User: How does this antibody Fv sit on its target, the 10 kDa chaperonin from Carnobacteriaceae?

Target: MLKPLSNRVVLQFEKEEEKKVGSFLLPNSAKPAENMAKVVAVAKDVEDVKVGDMVVFEAFASEKVAHNGEEYIVVKVENLVAIVD

Starting design: VH: EVQLVESGGGLVQPDGSLRLSCAVSGYKDFGVSLLNWIRQTPGKGLEWVASVSFSGNTYYNPSVKGRITISRDGSKNTFYLQMNSLRAEDTAVYYCAKIPQVDRYLPIRVWGQGTLVTVSS VL: DIQLTQSPSSLSASVGDRVTITCRASKSIYFAYGSRLNWYQQKPGRAPKLLIYATSNLVSGVPSRFSGSGSGTDFTLTISSLQPEDFATYYCQQSDELPLTFGQGTKVEIK

Computed backbone of the complex, before any changes:
Amino acid sequence: MLKPLSNRVVLQFEKEEEKKVGSFLLPNSAKPAENMAKVVAVAKDVEDVKVGDMVVFEAFASEKVAHNGEEYIVVKVENLVAIVD
Amino acid sequence: EVQLVESGGGLVQPDGSLRLSCAVSGYKDFGVSLLNWIRQTPGKGLEWVASVSFSGNTYYNPSVKGRITISRDGSKNTFYLQMNSLRAEDTAVYYCAKIPQVDRYLPIRVWGQGTLVTVSS
Amino acid sequence: DIQLTQSPSSLSASVGDRVTITCRASKSIYFAYGSRLNWYQQKPGRAPKLLIYATSNLVSGVPSRFSGSGSGTDFTLTISSLQPEDFATYYCQQSDELPLTFGQGTKVEIK
Repeated sequence: MLKPLSNRVVLQFEKEEEKKVGSFLLPNSAKPAENMAKVVAVAKDVEDVKVGDMVVFEAFASEKVAHNGEEYIVVKVENLVAIVD
Repeated sequence: EVQLVESGGGLVQPDGSLRLSCAVSGYKDFGVSLLNWIRQTPGKGLEWVASVSFSGNTYYNPSVKGRITISRDGSKNTFYLQMNSLRAEDTAVYYCAKIPQVDRYLPIRVWGQGTLVTVSS
Repeated sequence: DIQLTQSPSSLSASVGDRVTITCRASKSIYFAYGSRLNWYQQKPGRAPKLLIYATSNLVSGVPSRFSGSGSGTDFTLTISSLQPEDFATYYCQQSDELPLTFGQGTKVEIK
């Protein structure tokens, strides 16, 4: 497992959810943010974000990391934008 | 609808300076977006110049490093491109452009109509 | 840096033809749920317009004759039945890393 250091969190995108009923596709304009990912690990010094939170984060201020065939995002807490209820 | 309108283009002498402005409308603020300047020439095609993010992070194409500054003024819903030490190769149509940071694929969803900058003696 | 090379640089085709434009990246554009490679259409005197995002997702309002595919370093834009209004220049663009980069463009002309 990735263990982040120094005010970092590890995020993972959840798979895209399709909201189809039969052949009808709902419009995307009302949907939640795509740069929204689940916190799967936090550094020891992180206080305001916990594992299981869904967060929006800054593009290009994060690191992509592949580990055991899974893709993760490592980002400093200062580059998180919001926790999503 | 979000709209972007560029201004400040024109004719400038080599080694001169110019400030481009991009007014953002359709929302009260910039939203959670990466705000960009992209330029286009017949020789180099489309080239990304600079970006400023929602959190205020700035990013620059290495080709313009040290000569160009991107900034924003949230109170006016406007962001800027300050260009110094202008050269002939800076002649281009300059577009401001918006990437919603909430879109995980980061496409450029909105473009302005462009403003022409001409650097000539 | 990720360089994008489009092929061909220009083409002429008749109304009704199937047109394929390729975009090759200098290194893999990998993202688990879809590569951050986008396609734009630009008509003379106008700003580019987004057609396809994340390789294959068609923007609402774009005709279904447009489609995209690919992975890794090789991507394609296809127009299944060319129409007169499809005369334009087409660009691929990647948002996987900075600097953001574009292909050099493919000009599509109607015979």

Model: Every structure and outcome here is a model's prediction rather than a measurement. H: and L: mark heavy- and light-chain residues, target residues have no prefix, and numbering is sequential along each chain.

H:L34, H:Y59, H:L106, L:L98 and L:L100 gather around F60. CDR-H2 hydrogen-bonds to E58 and N79, CDR-H3 runs along E34 and N35, and CDR-L1 lies against F13 and K15.

User: L:D96, in CDR-L3, forms a salt bridge with K64. Does L:D96W improve binding?

Model: Yes, predicted binding improves, and this variant becomes the parent for further replacements. The tryptophan lies against K64 and hydrogen-bonds to it through the backbone, while L:F31 gains contact with K64 and E71. Covering the lysine's hydrocarbon stem may be worth more than an exposed salt bridge.

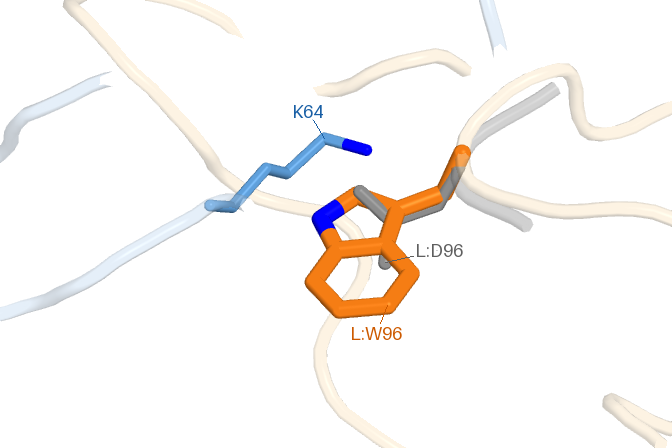
L:D96W beside K64, with the old side chain gray, the new one orange and the target blue. Dashes in these pictures mark polar contacts in a single prediction; the description keeps to bonds found in a majority of the models.

User: H:R104 touches F13 and the A33–N35 loop, while L:A32 touches F13 and bonds to E71. Does H:R104H/L:A32E strengthen or weaken the complex?

Model: It is predicted to weaken it greatly. No reliable pose emerges. Histidine may lack arginine's reach, and glutamate may repel E71, but their effects cannot be separated.

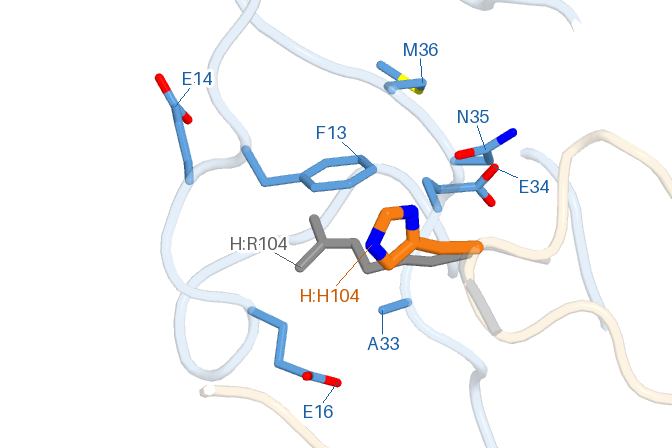
H:R104H overlaid on the parent's pose, near F13, A33, E34 and N35.

User: H:L106, in CDR-H3, rests on A59 and F60. What happens to binding in the H:L106D variant?

Model: It likely goes down. Aspartate still meets F60 but loses A59, and a charge is probably costly to bury against this nonpolar patch.

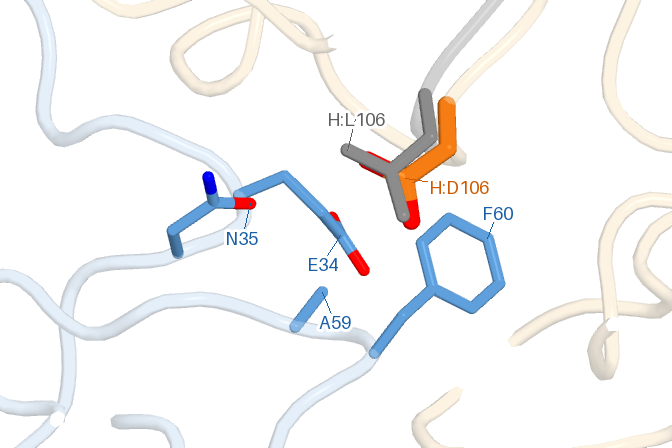
H:L106D with E34, N35, A59 and F60.

User: L:S60, in CDR-L2, has no consistent contact with the target. Can you tell me whether L:S60Y damages the interface?

Model: Binding likely holds, and the parent is kept. Tyrosine finds no lasting partner either, presumably because it lies outside the interface.

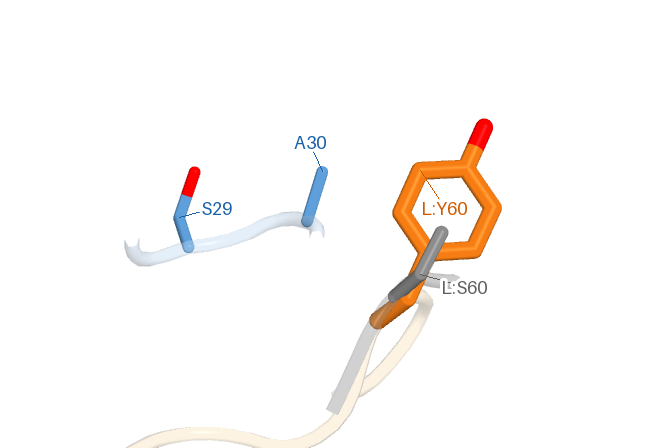
L:S60Y with the target's S29 and A30.

User: H:Y59 leans on F60, and L:A32 sits against F13 and E71. Does H:Y59N/L:A32S improve binding?

Model: No, it makes predicted binding much worse. Asparagine loses F60, while serine hydrogen-bonds to E71 but leaves F13, and L:R36 approaches the similarly charged K64. Reduced packing on either phenylalanine could be responsible.

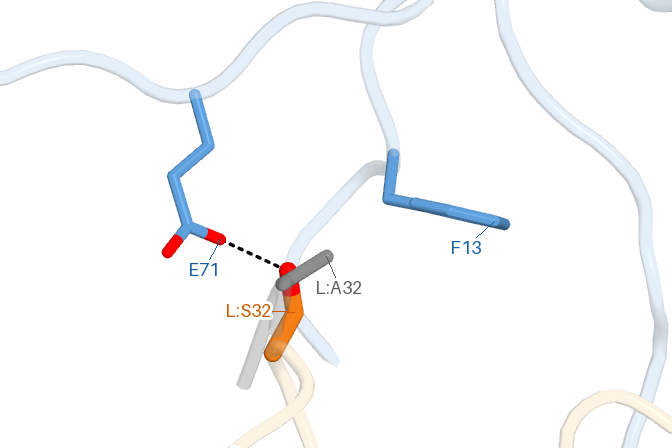
L:A32S with F13 and E71.

User: L:L98, in CDR-L3, also touches F60. Does L:L98Y strengthen or weaken the complex?

Model: It weakens the modelled complex sharply. Tyrosine still contacts F60, and L:R36 again nears K64. The contacts do not fully explain the drop, though the larger ring may fit this crowded site poorly.

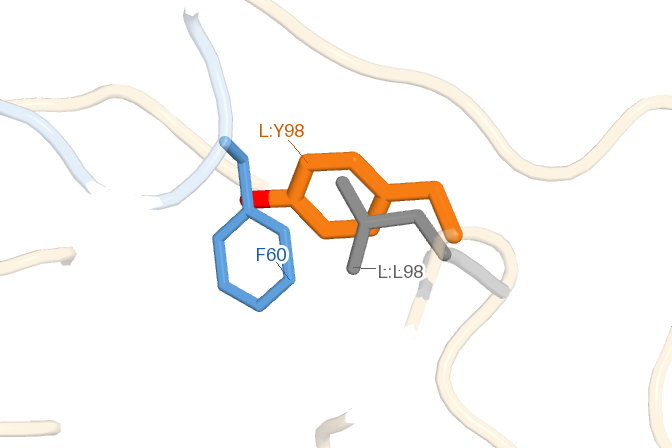
L:L98Y beside F60.

User: L:S95 only grazes F60. What happens to binding with L:S95G?

Model: It likely falls a long way. Glycine makes no stable contact, H:L106 slips off A59, and L:R36 moves toward K64. So little direct contact is at stake that the cause may be indirect, perhaps a looser CDR-L3.

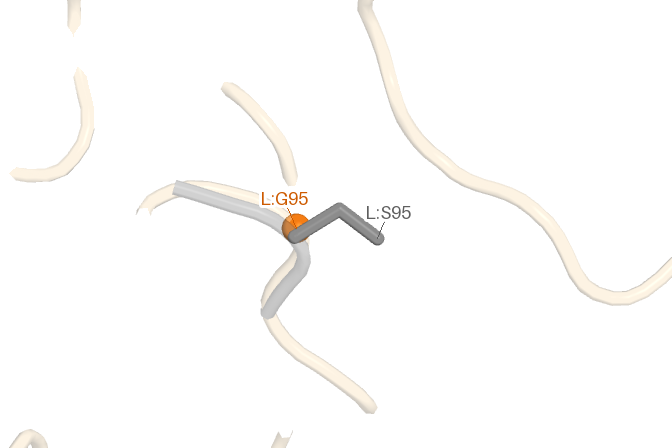
L:S95G, with no target residue near enough to show.

User: H:L34, in CDR-H1, presses against F60. Does H:L34K damage the interface?

Model: Yes, binding likely suffers severely. The binder cannot be placed with confidence, so the reason is a guess: lysine would bring a charge into the hydrophobic pocket around F60.

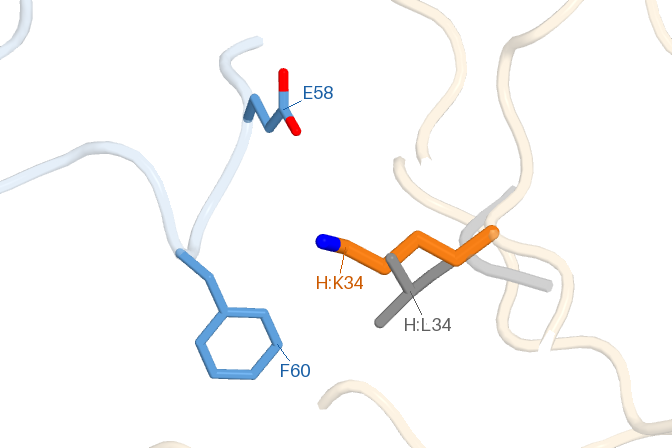
H:L34K with E58 and F60.

User: H:L106 covers A59 and F60, while L:F31 spans F13, K64, E71 and I73. Does H:L106V/L:F31D improve binding?

Model: No, computed binding is worse. Valine keeps both partners, whereas aspartate disengages and neighboring L:A32 loses F13 and E71. That points to the missing aromatic ring, although neither replacement is tested alone.

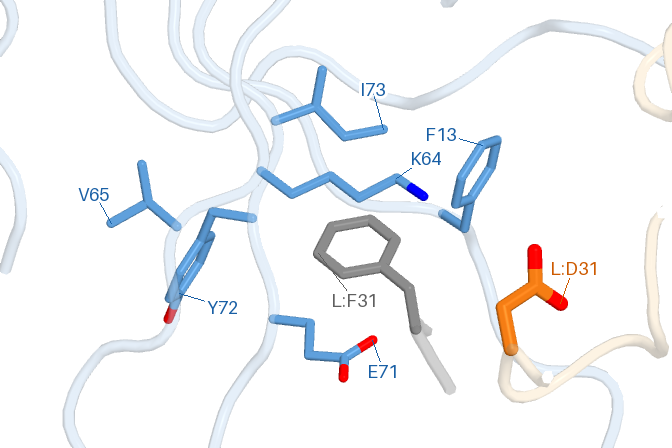
L:F31D with F13, K64, E71 and I73.

User: Does H:L106G, which removes the side chain touching A59 and F60, strengthen or weaken the complex?

Model: It is expected to weaken it. Glycine holds neither residue. Together with the aspartate result, this suggests that the position needs nonpolar bulk.

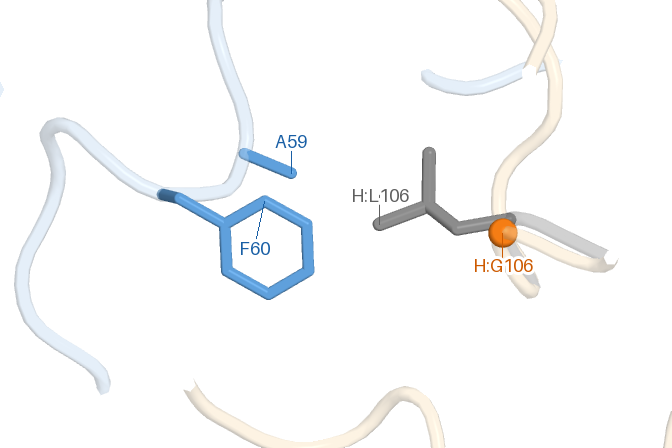
H:L106G with A59 and F60.

User: H:S53, in CDR-H2, hydrogen-bonds to E58. What happens to binding with H:S53E?

Model: It likely drops. Glutamate touches E58 and F60 and bonds to the backbone of A59, F60 and A61. However, it also sets its negative charge beside E58, and the repulsion probably outweighs those gains.

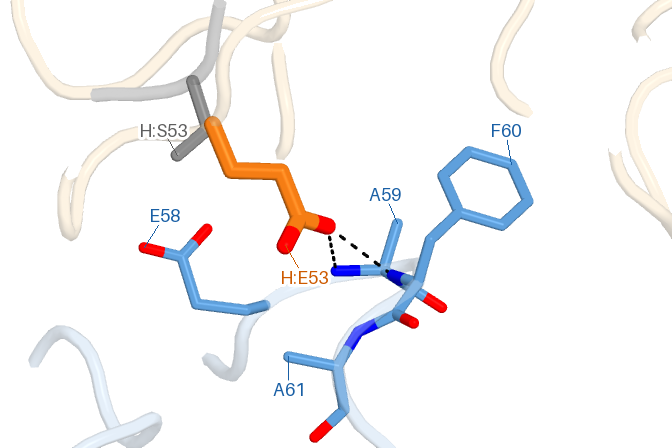
H:S53E with E58, A59, F60 and A61.

User: H:D103 brushes P32, A33 and N35, and L:S95 brushes F60. Can you tell me whether H:D103E/L:S95D damages the interface?

Model: It likely benefits binding, and this variant, which retains L:D96W, becomes the parent. H:E103 settles against P32, while L:D95 still only skims F60. Glutamate's extra reach may help, but H:S55 and H:R104 each give up some hydrogen bonding, and neither replacement can be credited alone.

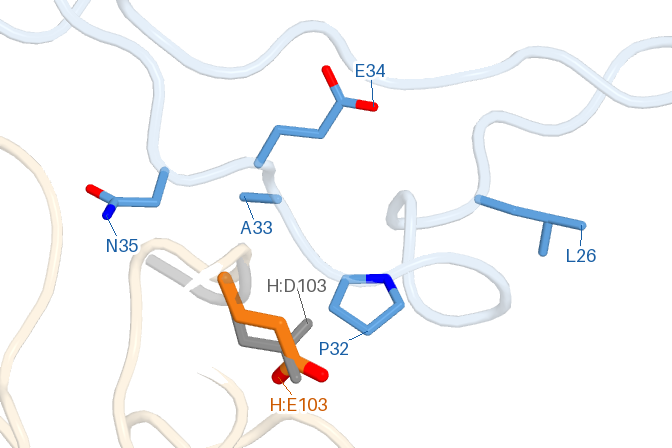
H:D103E with P32, A33, E34 and N35.

User: L:Y33, in CDR-L1, lies across E14 and K15. Does L:Y33N improve binding?

Model: No, predicted binding worsens. Asparagine makes only glancing contact with K15, E16 and E71, and H:R104 loses its bond to the E14 backbone. The small amide probably cannot cover this loop as the ring does.

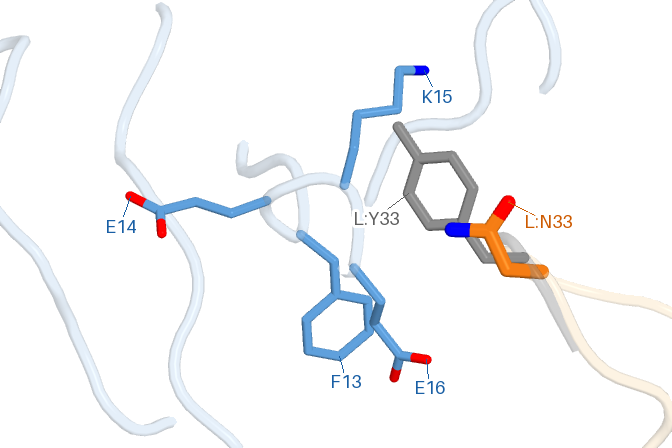
L:Y33N with F13, E14, K15 and E16.

User: H:S55 hydrogen-bonds to E58, and H:N57 to E58 and N79. Does H:S55R/H:N57R strengthen or weaken the complex?

Model: It is predicted to do neither, so the parent stays. H:R55 bonds to the L80 backbone, while H:R57 keeps N79 and rests on A61. These contacts may simply offset the lost bonds to E58.

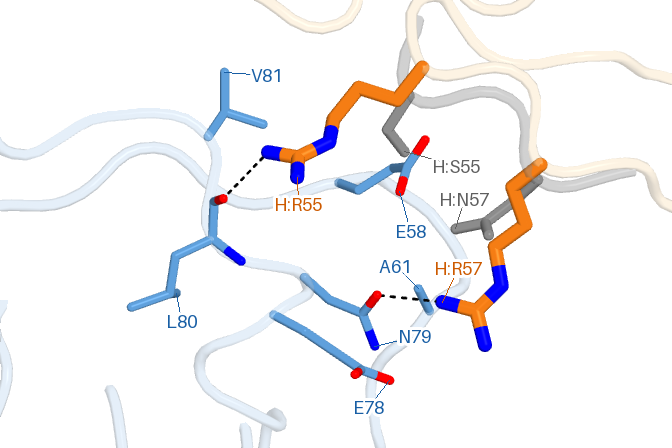
H:S55R/H:N57R with E58, A61, N79 and L80.

User: What happens to binding with H:S55R alone, replacing that serine bonded to E58?

Model: It likely stays put, and the replacement is not kept. Arginine forms a salt bridge with E58 and bonds to the E78 backbone, but H:N57 loses N79, and H:Y59 trades its contact with F60 for a bond to E58. Gains and losses appear to cancel.

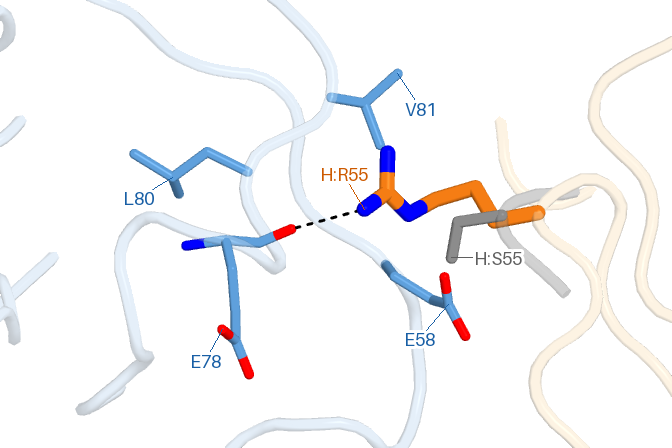
H:S55R with E58, E78, L80 and V81.

User: H:F54 rests on V81, and L:A32 meets F13 and E71. Does H:F54K/L:A32H damage the interface?

Model: Yes, binding likely suffers badly. Lysine leaves V81 and hardly reaches E58. Histidine keeps alanine's partners and engages E71 further, while contacts elsewhere with P32, K15 and F60 are lost. Losing the ring on V81 is a plausible cause, but histidine's bulk could also shift the fit.

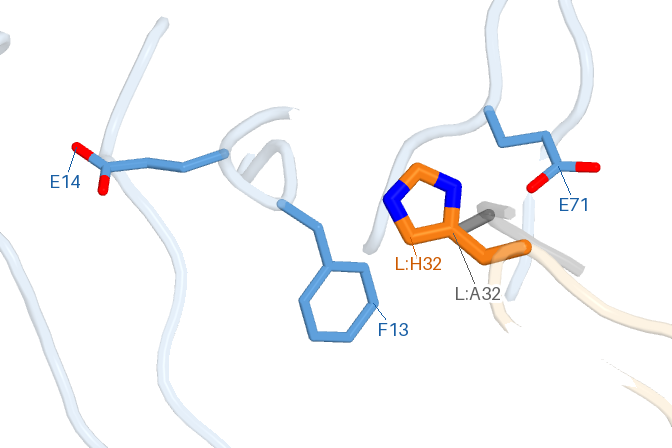
L:A32H with F13, E14 and E71.

User: H:Y105, in CDR-H3, only just reaches E16 in the parent. Does H:Y105F improve binding?

Model: No, it is predicted to be roughly neutral, and the parent stands. Phenylalanine grazes A33, and L:Y33 picks up F13. The hydroxyl seems to contribute little.

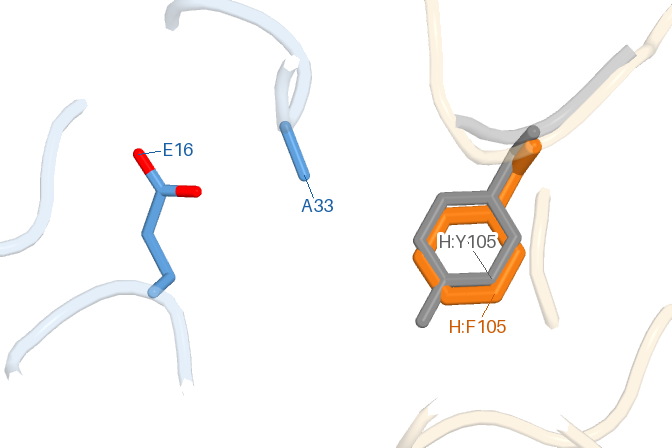
H:Y105F with E16 and A33.

User: Which design is best overall?

Model: The one carrying H:D103E/L:S95D/L:D96W. Its predicted binding is far better than the starting design's, with moderate confidence in the modelled interface.

Final design: VH: EVQLVESGGGLVQPDGSLRLSCAVSGYKDFGVSLLNWIRQTPGKGLEWVASVSFSGNTYYNPSVKGRITISRDGSKNTFYLQMNSLRAEDTAVYYCAKIPQVERYLPIRVWGQGTLVTVSS VL: DIQLTQSPSSLSASVGDRVTITCRASKSIYFAYGSRLNWYQQKPGRAPKLLIYATSNLVSGVPSRFSGSGSGTDFTLTISSLQPEDFATYYCQQDWELPLTFGQGTKVEIK

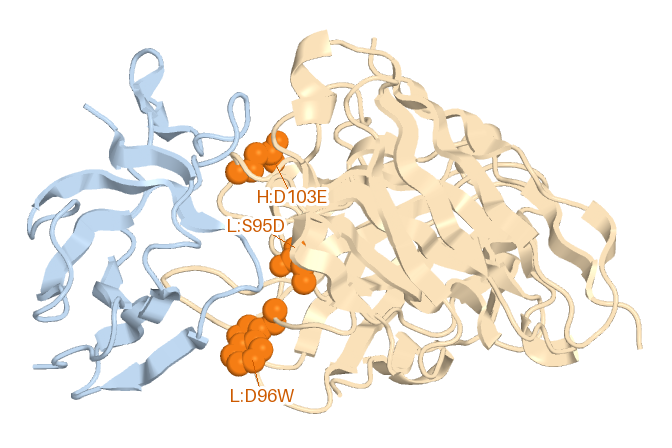
The final complex, with the target pale blue, the binder pale orange and the side chains of H:D103E/L:S95D/L:D96W as orange spheres.

User: What does this target want from a binder?

Model: The predictions favor a snug hydrophobic pocket around F60, with leucines at H:34, H:106 and L:98, joined by H:Y59 and L:L100. They also favor aromatic cover on a second patch: tryptophan at L:96 on K64 and tyrosine at L:33 on E14 and K15.

Paired replacements suggest, less firmly, keeping L:F31 and the small L:A32 near F13 and E71, H:F54 on V81, and the long H:R104 across F13 and A33. H:E103 and L:D95 are favored as a pair. Near E58, a small neutral hydrogen-bonding residue suits H:53, while arginines at H:55 and H:57 bring no predicted gain.

The predictions argue against charge at H:34 or H:106, tyrosine at L:98, glycine at H:106 or L:95, and an acid at H:53 facing E58, even when it adds hydrogen bonds.